An arginine stands out at this binding site, a positive charge among mostly oily side chains. It belongs to an HTH araC/xylS-type domain-containing protein from a termite gut metagenome, and the sequence here may be just one domain of that protein.

Target: MTLVETLFDERFYDTLPEKDSLKASIQHIDNYLVNKLSYIFQPDRRIICAIDLIRQTKGILPLTAVAEQACLCQRHFERIFKFAVGISPKAFSKITKFNYTRYYLKTHPNESLYSAAVDCGYYDHTHLIKDFKTLAGDVPANFRY

The starting design is a 63-residue minibinder with two helices joined by a loop.

Starting binder: MSKKEIPPTKEGIKEALAKLIRKLKFLKFAGPELTDEMKKKLIKEIEEDKEEFKELAIAYKKQ

Folding the sequences together gives this model.
Amino acid sequence: MTLVETLFDERFYDTLPEKDSLKASIQHIDNYLVNKLSYIFQPDRRIICAIDLIRQTKGILPLTAVAEQACLCQRHFERIFKFAVGISPKAFSKITKFNYTRYYLKTHPNESLYSAAVDCGYYDHTHLIKDFKTLAGDVPANFRY
Amino acid sequence: MSKKEIPPTKEGIKEALAKLIRKLKFLKFAGPELTDEMKKKLIKEIEEDKEEFKELAIAYKKQ
């Protein structure tokens, strides 16, 4: 039985409050979701290990190597990772690298963006700037103070 | 940009829920990596998806 089939059973709709109160219906739906969501957050152990590996390597390790460590072909790895985590491994790796770089810029305020880009695993500072604009809507300088 | 509207059918409710769950998984597993601004934006999107799902479920019941 899929998660959707579990949530879409006839008892869900019968348990909605009589509706003179939109707030009461929303509260009931919120409670129902909390009770049903807990078991869907148990990802494959290999995906947990992949998350840890991407974090440990600051998003710099090539995703082919991450998939190889998980003993998964690239296409299957991408599919089950996205199902478990909600975003692609590429997007997750980019966010991880961005987060590390943000910390790096704060702790190395006098280092040029050119040097910081190399040290944080960007191809160049232009790619670093692009990721900051995409992910934070802002330029790297604002993350140095 | 054109936004896709989800109809108040069984299939539409399933689609809205899948969208919501995907973002909840994203917040759970990538949340520690996000800036406060990225997290606020994601939480706002999650709240919007929750309201969409709830509205669809209510509309389905009223048919």

Every structure and outcome here is a computed prediction, with no assay behind it. Each mutant is made from the best design so far and compared with it.

### Mutant 1: positions 24 and 26

Problem: In the binder's first helix, Leu24 grazes target Leu37 and Phe41. Binder Phe26 rests on target Ile87 and Ile95 and shares a backbone hydrogen bond with Val85. What does p.Leu24Phe/p.Phe26Asn do?

Solution: Predicted affinity decreases sharply, and the model cannot place the binder reliably. Polar asparagine may suit the oily patch poorly, or the added ring may crowd its neighbours, but the two effects cannot be separated.

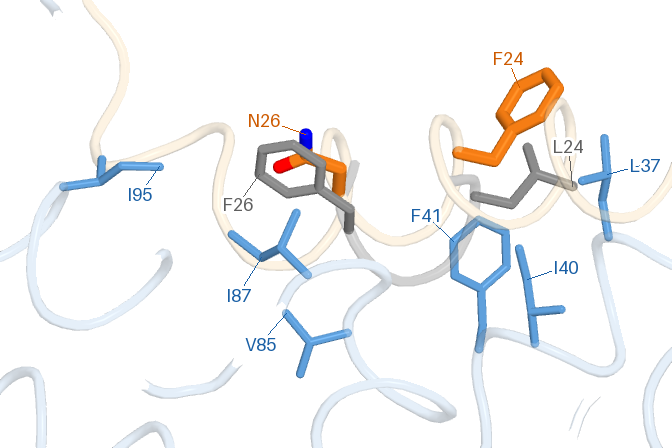
The p.Leu24Phe/p.Phe26Asn edits near target Leu37, Phe41, Val85, Ile87 and Ile95, with old side chains gray, new ones orange and target residues blue. Throughout, dashed lines are the polar contacts of just the one model drawn; a bond that most other predictions lack is treated as absent in the text.

### Mutant 2: positions 22 and 54

Problem: Binder Arg22 lies against target Gly86. On the second helix, Lys54 touches target Ile26 and Ile29 and forms a salt bridge with Asp30. How does p.Arg22Lys/p.Lys54Leu fare?

Solution: The pair is predicted to be neutral. Lys22 still meets Gly86, while Leu54 trades the salt bridge for packing across target Leu22, Ser25, Ile26 and Ile29. The broader nonpolar contact may offset the lost charge.

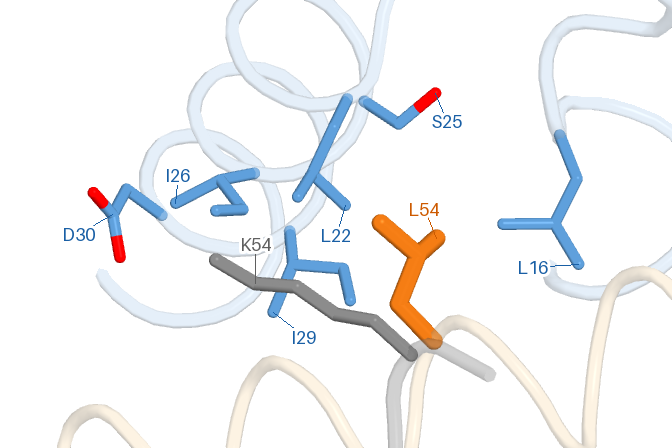
The p.Lys54Leu edit near target Leu22, Ser25, Ile26, Ile29 and Asp30.

### Mutant 3: position 61

Problem: Near the binder's C terminus, Lys61 touches target Tyr13 and Leu16 and hydrogen-bonds to their backbone. What follows from p.Lys61Ile?

Solution: Predicted affinity holds steady. Ile61 gives up those bonds and sits against target Leu16 and Ser25. Elsewhere, binder Lys50 loses its salt bridge to target Asp30 and binder Lys10 gains a bond to target Tyr13, so gains and losses may cancel.

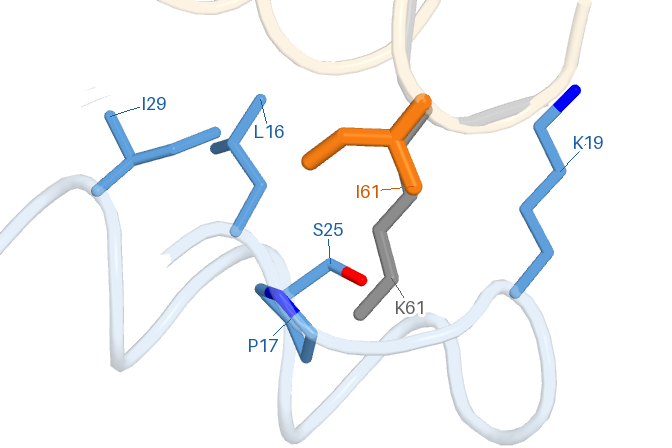
The p.Lys61Ile edit near target Leu16, Pro17 and Ser25, with the old binder laid onto the new pose.

### Mutant 4: position 57

Problem: Ala57, on the binder's second helix, touches target Phe12. What happens with the larger side chain of p.Ala57Val?

Solution: The modelled interface is no better or worse. Valine keeps Phe12 and also reaches target Ile29, so there seems to be room here but little reward for filling it.

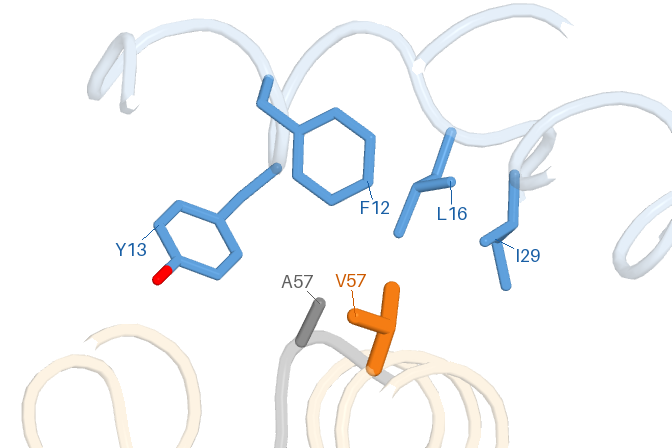
The p.Ala57Val edit near target Phe12 and Ile29.

### Mutant 5: position 60

Problem: One turn further along, binder Tyr60 leans on target Tyr13. Does p.Tyr60Trp change the picture?

Solution: It is expected to make little difference. The larger ring meets the same Tyr13 and finds no new partner.

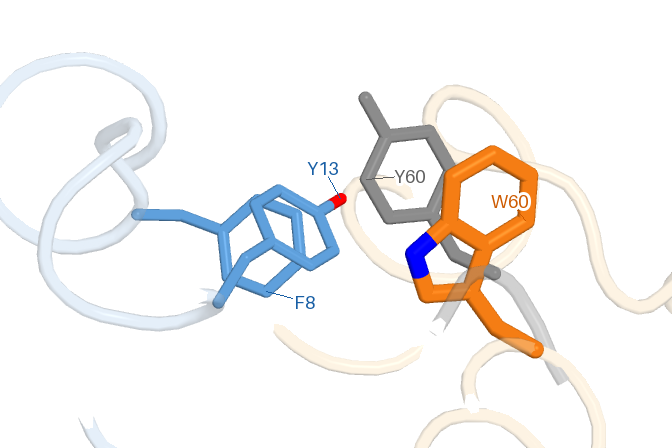
The p.Tyr60Trp edit near target Phe8 and Tyr13.

### Mutant 6: positions 21 and 58

Problem: Binder Ile21, in the first helix, contacts target Leu3 and Ile40. Binder Ile58, in the second, contacts target Ser25. What comes of p.Ile21Pro/p.Ile58Leu?

Solution: Together they are predicted to impair binding. Pro21 touches target Leu3 and Leu7 but leaves Ile40, and Leu58 shifts to target Leu22 and Ile29. Proline is the likelier cause, since it lacks the backbone NH that a helix uses, though neither edit is tested alone.

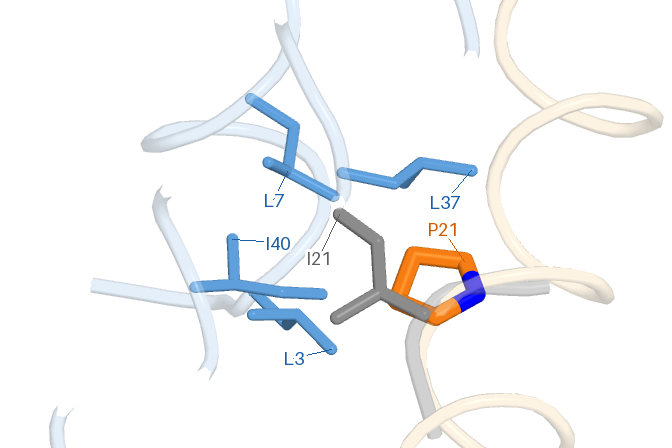
The p.Ile21Pro edit near target Leu3, Leu7 and Ile40.

### Mutant 7: position 33

Problem: At the end of the binder's first helix, Glu33 forms a salt bridge with the target's arginine, Arg55, and a hydrogen bond with target Asn99. What is the effect of shortening it with p.Glu33Asp?

Solution: The modelled interface improves. Aspartate keeps both interactions and also nestles against Asn99, while binder Lys25 picks up target Ile40. A shorter, less flexible acid may hold the same partners at a lower cost in lost motion. This mutant becomes the best design so far, and Asp33 is carried forward.

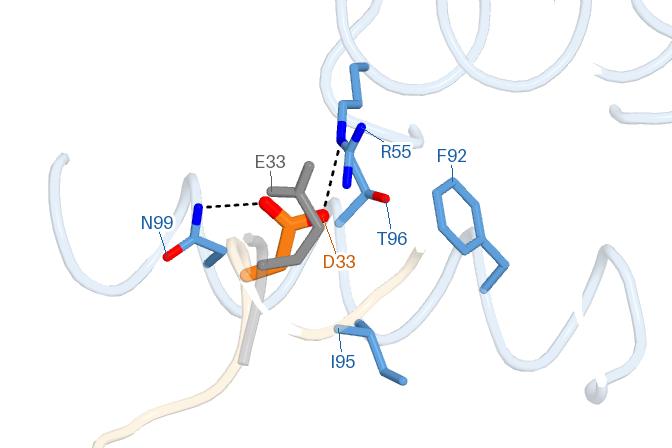
The p.Glu33Asp edit near target Arg55, Thr96 and Asn99.

### Mutant 8: position 26

Problem: Binder Phe26 covers target Ile87 and Ile95, with its backbone bonded to Val85. How does p.Phe26Ile compare?

Solution: The edit is predicted to be neutral. Ile26 keeps the backbone bond and Ile87, exchanging Ile95 for target Gly86. Binder Asp33 loses its hold on target Asn99, but binder Arg22 gains a bond to Gly86's backbone. An aromatic ring appears optional here.

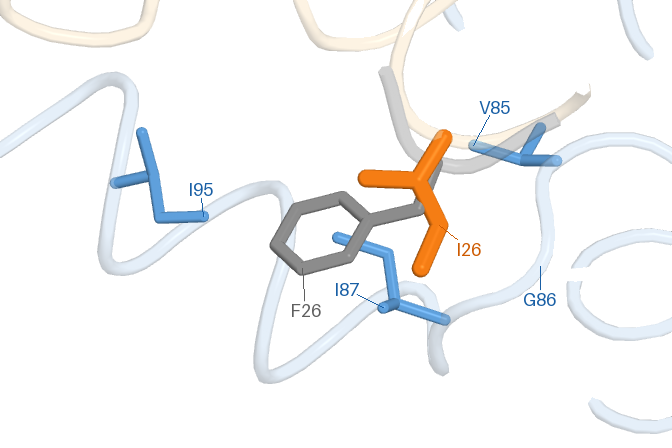
The p.Phe26Ile edit near target Val85, Gly86, Ile87 and Ile95.

### Mutant 9: position 25

Problem: Binder Lys25 runs along target Ile40 and Val85 and hydrogen-bonds to the backbone of Phe83. What does p.Lys25Tyr bring?

Solution: It is expected to hurt badly. Tyrosine contacts target Leu3, Phe41 and Val85, but the bond to Phe83 is gone. Lysine probably suits this spot because its slender chain passes oily residues and delivers an amine to the backbone beyond.

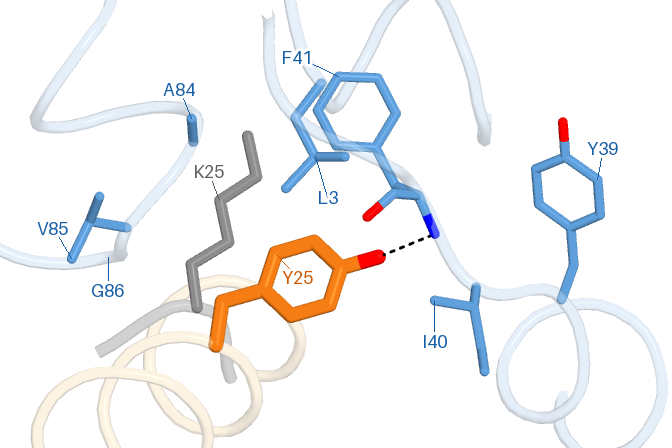
The p.Lys25Tyr edit near target Leu3, Ile40, Phe41 and Val85.

### Mutant 10: position 28

Problem: On the same helix, binder Lys28 lies against target Phe41. Does p.Lys28Arg matter?

Solution: Predicted affinity barely moves. Arginine only brushes Phe41 and a few contacts elsewhere slip, suggesting that this position contributes modestly.

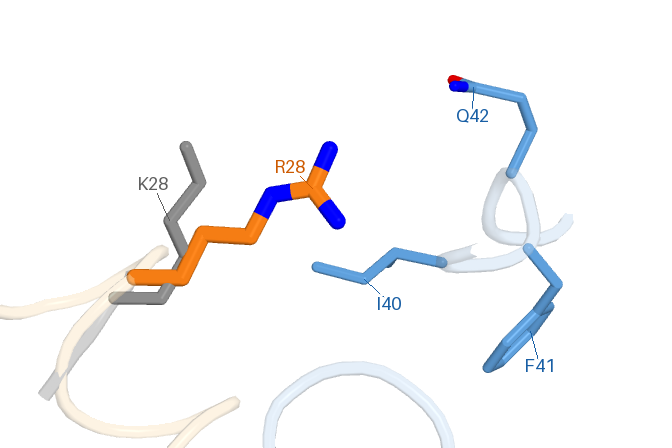
The p.Lys28Arg edit near target Ile40, Phe41 and Gln42.

### Mutant 11: positions 10 and 32

Problem: In the best design so far, Lys10 forms a salt bridge with target Glu10 and both touches and hydrogen-bonds to target Tyr13. Binder Pro32 skims target Arg55. What about p.Lys10Tyr/p.Pro32Glu?

Solution: The modelled interface deteriorates. Glu32 gains a salt bridge to Arg55, but Tyr10 loses the lysine's partners and only grazes target Phe8. Binder Asp33 also loses its bond to target Asn99. The losses seem to outweigh the new bridge, though either edit could be responsible.

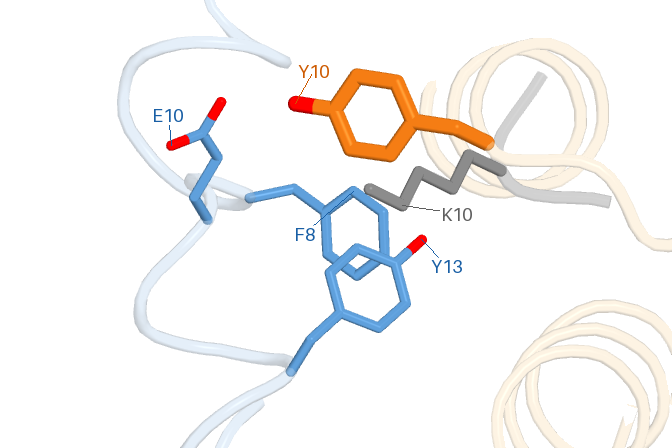
The p.Lys10Tyr edit near target Phe8, Glu10 and Tyr13.

### Mutant 12: positions 13 and 60

Problem: Binder Ile13 and Tyr60 sit on different helices, yet both touch target Tyr13, and Ile13 also meets target Phe8. How does p.Ile13Arg/p.Tyr60Ile turn out?

Solution: It is expected neither to help nor to hurt. Arg13 keeps Tyr13 and forms a salt bridge with target Glu10, while Ile60 has no lasting contact. The bridge may compensate for lost packing, or that packing may matter little.

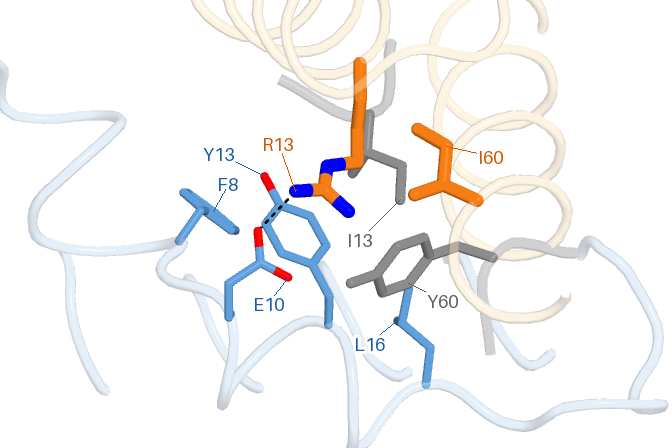
The p.Ile13Arg/p.Tyr60Ile edits near target Phe8, Glu10 and Tyr13.

### Mutant 13: position 62

Problem: Lys62, the binder's next-to-last residue, makes no consistent contact with the target. What does p.Lys62Asn change?

Solution: Predicted binding stays level. Asparagine also stays clear of the target, which probably explains the indifference.

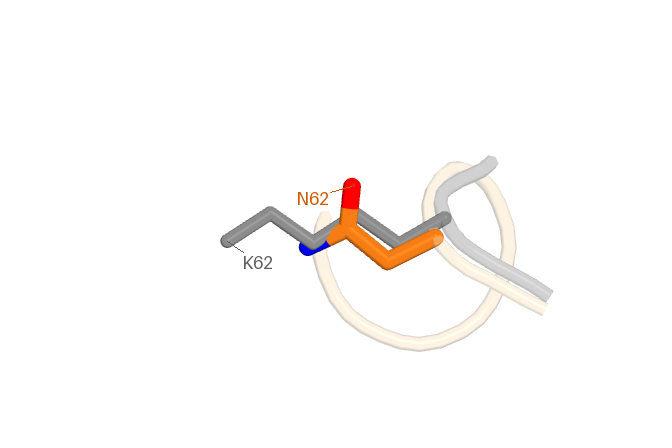
The p.Lys62Asn edit, with the old binder laid onto the new pose and no target residue close enough to draw.

### Mutant 14: position 25

Problem: Binder Lys25 reaches past target Ile40 and Val85 to the backbone of Phe83. How does histidine do there, in p.Lys25His?

Solution: The edit is predicted to be deleterious, though less so than tyrosine. His25 contacts target Leu3, Ile40, Ala84 and Val85 and bonds to the backbone of Ile40 and Ala84. Both rings miss Phe83, which suggests that lysine's reach or charge counts for more than added contacts.

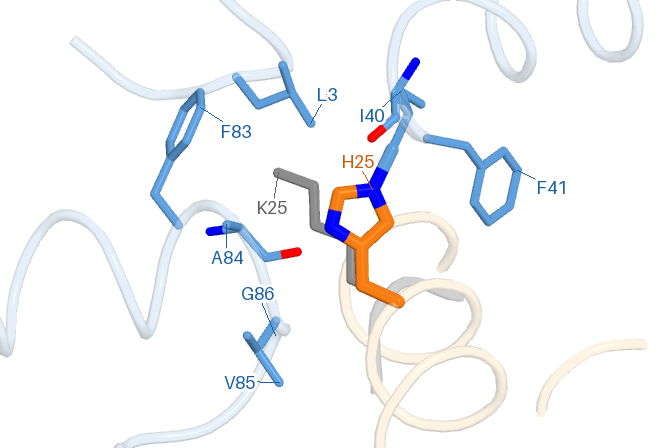
The p.Lys25His edit near target Ile40, Phe83, Ala84 and Val85.

### Mutant 15: positions 26 and 34

Problem: Binder Phe26 touches target Ile87 and Ile95, and Leu34, in the binder's loop, shares Ile95. What is the result of p.Phe26Leu/p.Leu34Tyr?

Solution: Predicted affinity decreases. Leu26 retains Ile87 and the backbone bond to target Val85 but lets go of Ile95, which Tyr34 still touches. Isoleucine at 26 also lost Ile95 without a penalty, so suspicion falls on the tyrosine.

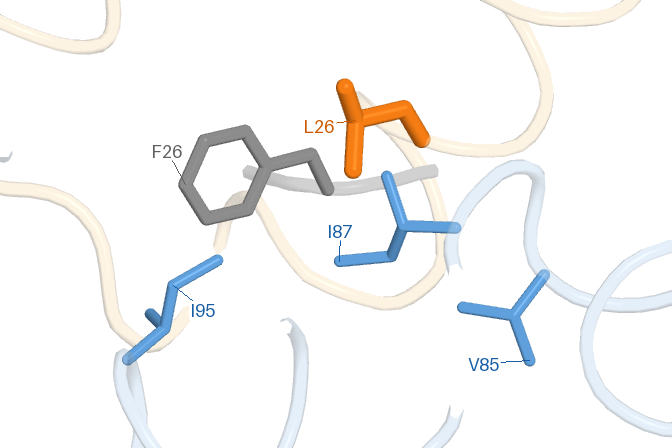
The p.Phe26Leu edit near target Val85, Ile87 and Ile95.

### Mutant 16: position 34

Problem: Binder Leu34 rests on target Ile95. What does p.Leu34Tyr do by itself, with Phe26 in place?

Solution: It is predicted to impair binding severely, more than the pair did. Tyr34 still meets Ile95, and the contacts offer no clear explanation. A bulky, rigid ring may strain the loop, and a smaller residue at 26 might ease that strain.

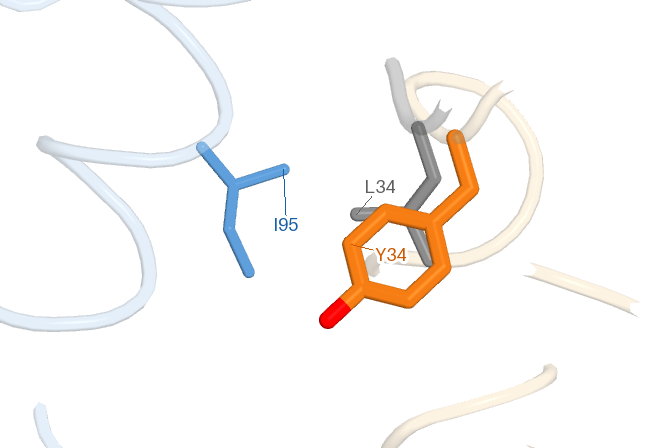
The p.Leu34Tyr edit beside target Ile95.

### Mutant 17: positions 29 and 58

Problem: Binder Phe29 sits among target Pro43, Ile51 and Val85, with its backbone bonded to Arg55. Binder Ile58 now touches target Ser25 and Ile29. How does p.Phe29Tyr/p.Ile58Asn fare?

Solution: The combination is predicted to be neutral. Tyr29 keeps all but Pro43, and Asn58 moves to target Leu22. Keeping the ring and backbone bond may be enough at 29, while 58 seems to tolerate a polar residue.

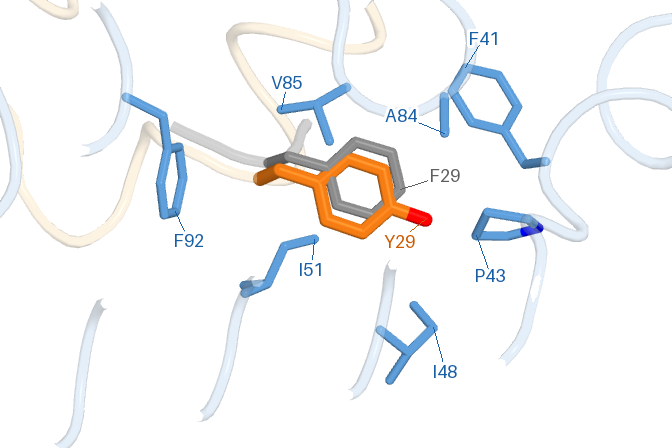
The p.Phe29Tyr edit near target Pro43, Ile51 and Val85.

### Mutant 18: positions 34 and 54

Problem: Binder Leu34 contacts target Ile95, while binder Lys54 touches target Ile29 and pairs with Asp30. What follows from p.Leu34Met/p.Lys54Arg?

Solution: Predicted affinity increases, and both edits are kept. Arg54 preserves the salt bridge and lies across target Ile26 as well as Ile29. Met34 only brushes target Ile95 and Arg102, while neighbouring binder Asp33 gains a hydrogen bond to target Thr96. Arginine may combine charge with broader packing, and flexible methionine may let the loop settle, but neither can be credited alone.

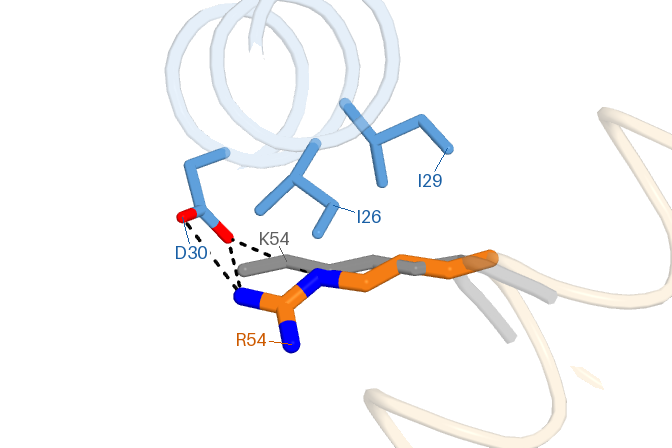
The p.Lys54Arg edit near target Ile26, Ile29 and Asp30.

### The resulting design

The best design overall carries p.Glu33Asp/p.Leu34Met/p.Lys54Arg. It is predicted to improve binding over the start, and its interface is modelled with confidence.

Final binder: MSKKEIPPTKEGIKEALAKLIRKLKFLKFAGPDMTDEMKKKLIKEIEEDKEEFRELAIAYKKQ

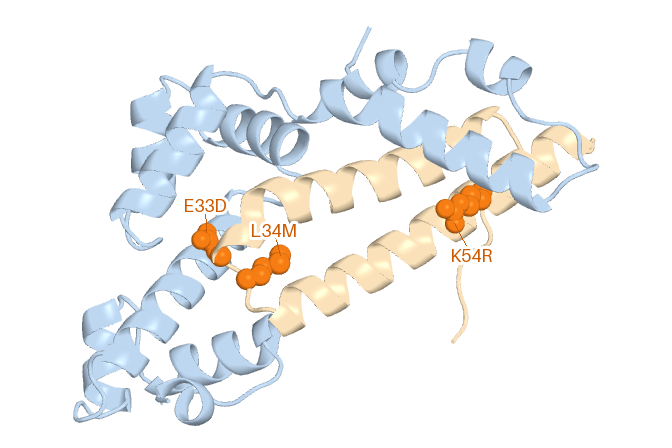
The whole final complex, with the target pale blue, the binder pale orange and the side chains that differ from the start as orange spheres.

### What this target wants

The predictions favor a first helix that combines oily packing with a few well-placed polar groups. That means lysine at binder position 25 to reach target Phe83's backbone, phenylalanine or isoleucine at 26 beside target Val85 and Ile87, and an aromatic ring at 29 against target Ile51. At 33 they prefer aspartate to glutamate for engaging target Arg55 and Asn99.

In the loop, the models accept leucine or methionine at 34. On the second helix, 54 suits a side chain that can lie over target Ile26 and Ile29, and the best design uses arginine, which also pairs with Asp30. Binder Phe53 and Met38 supply further hydrophobic contacts, though neither is varied. Positions 28, 57 and 60 to 62 look forgiving.

The predictions argue most clearly against tyrosine or histidine at 25 and tyrosine at 34. On the weaker evidence of paired edits, they also discourage proline at 21, phenylalanine at 24 together with asparagine at 26, and tyrosine at 10 together with glutamate at 32.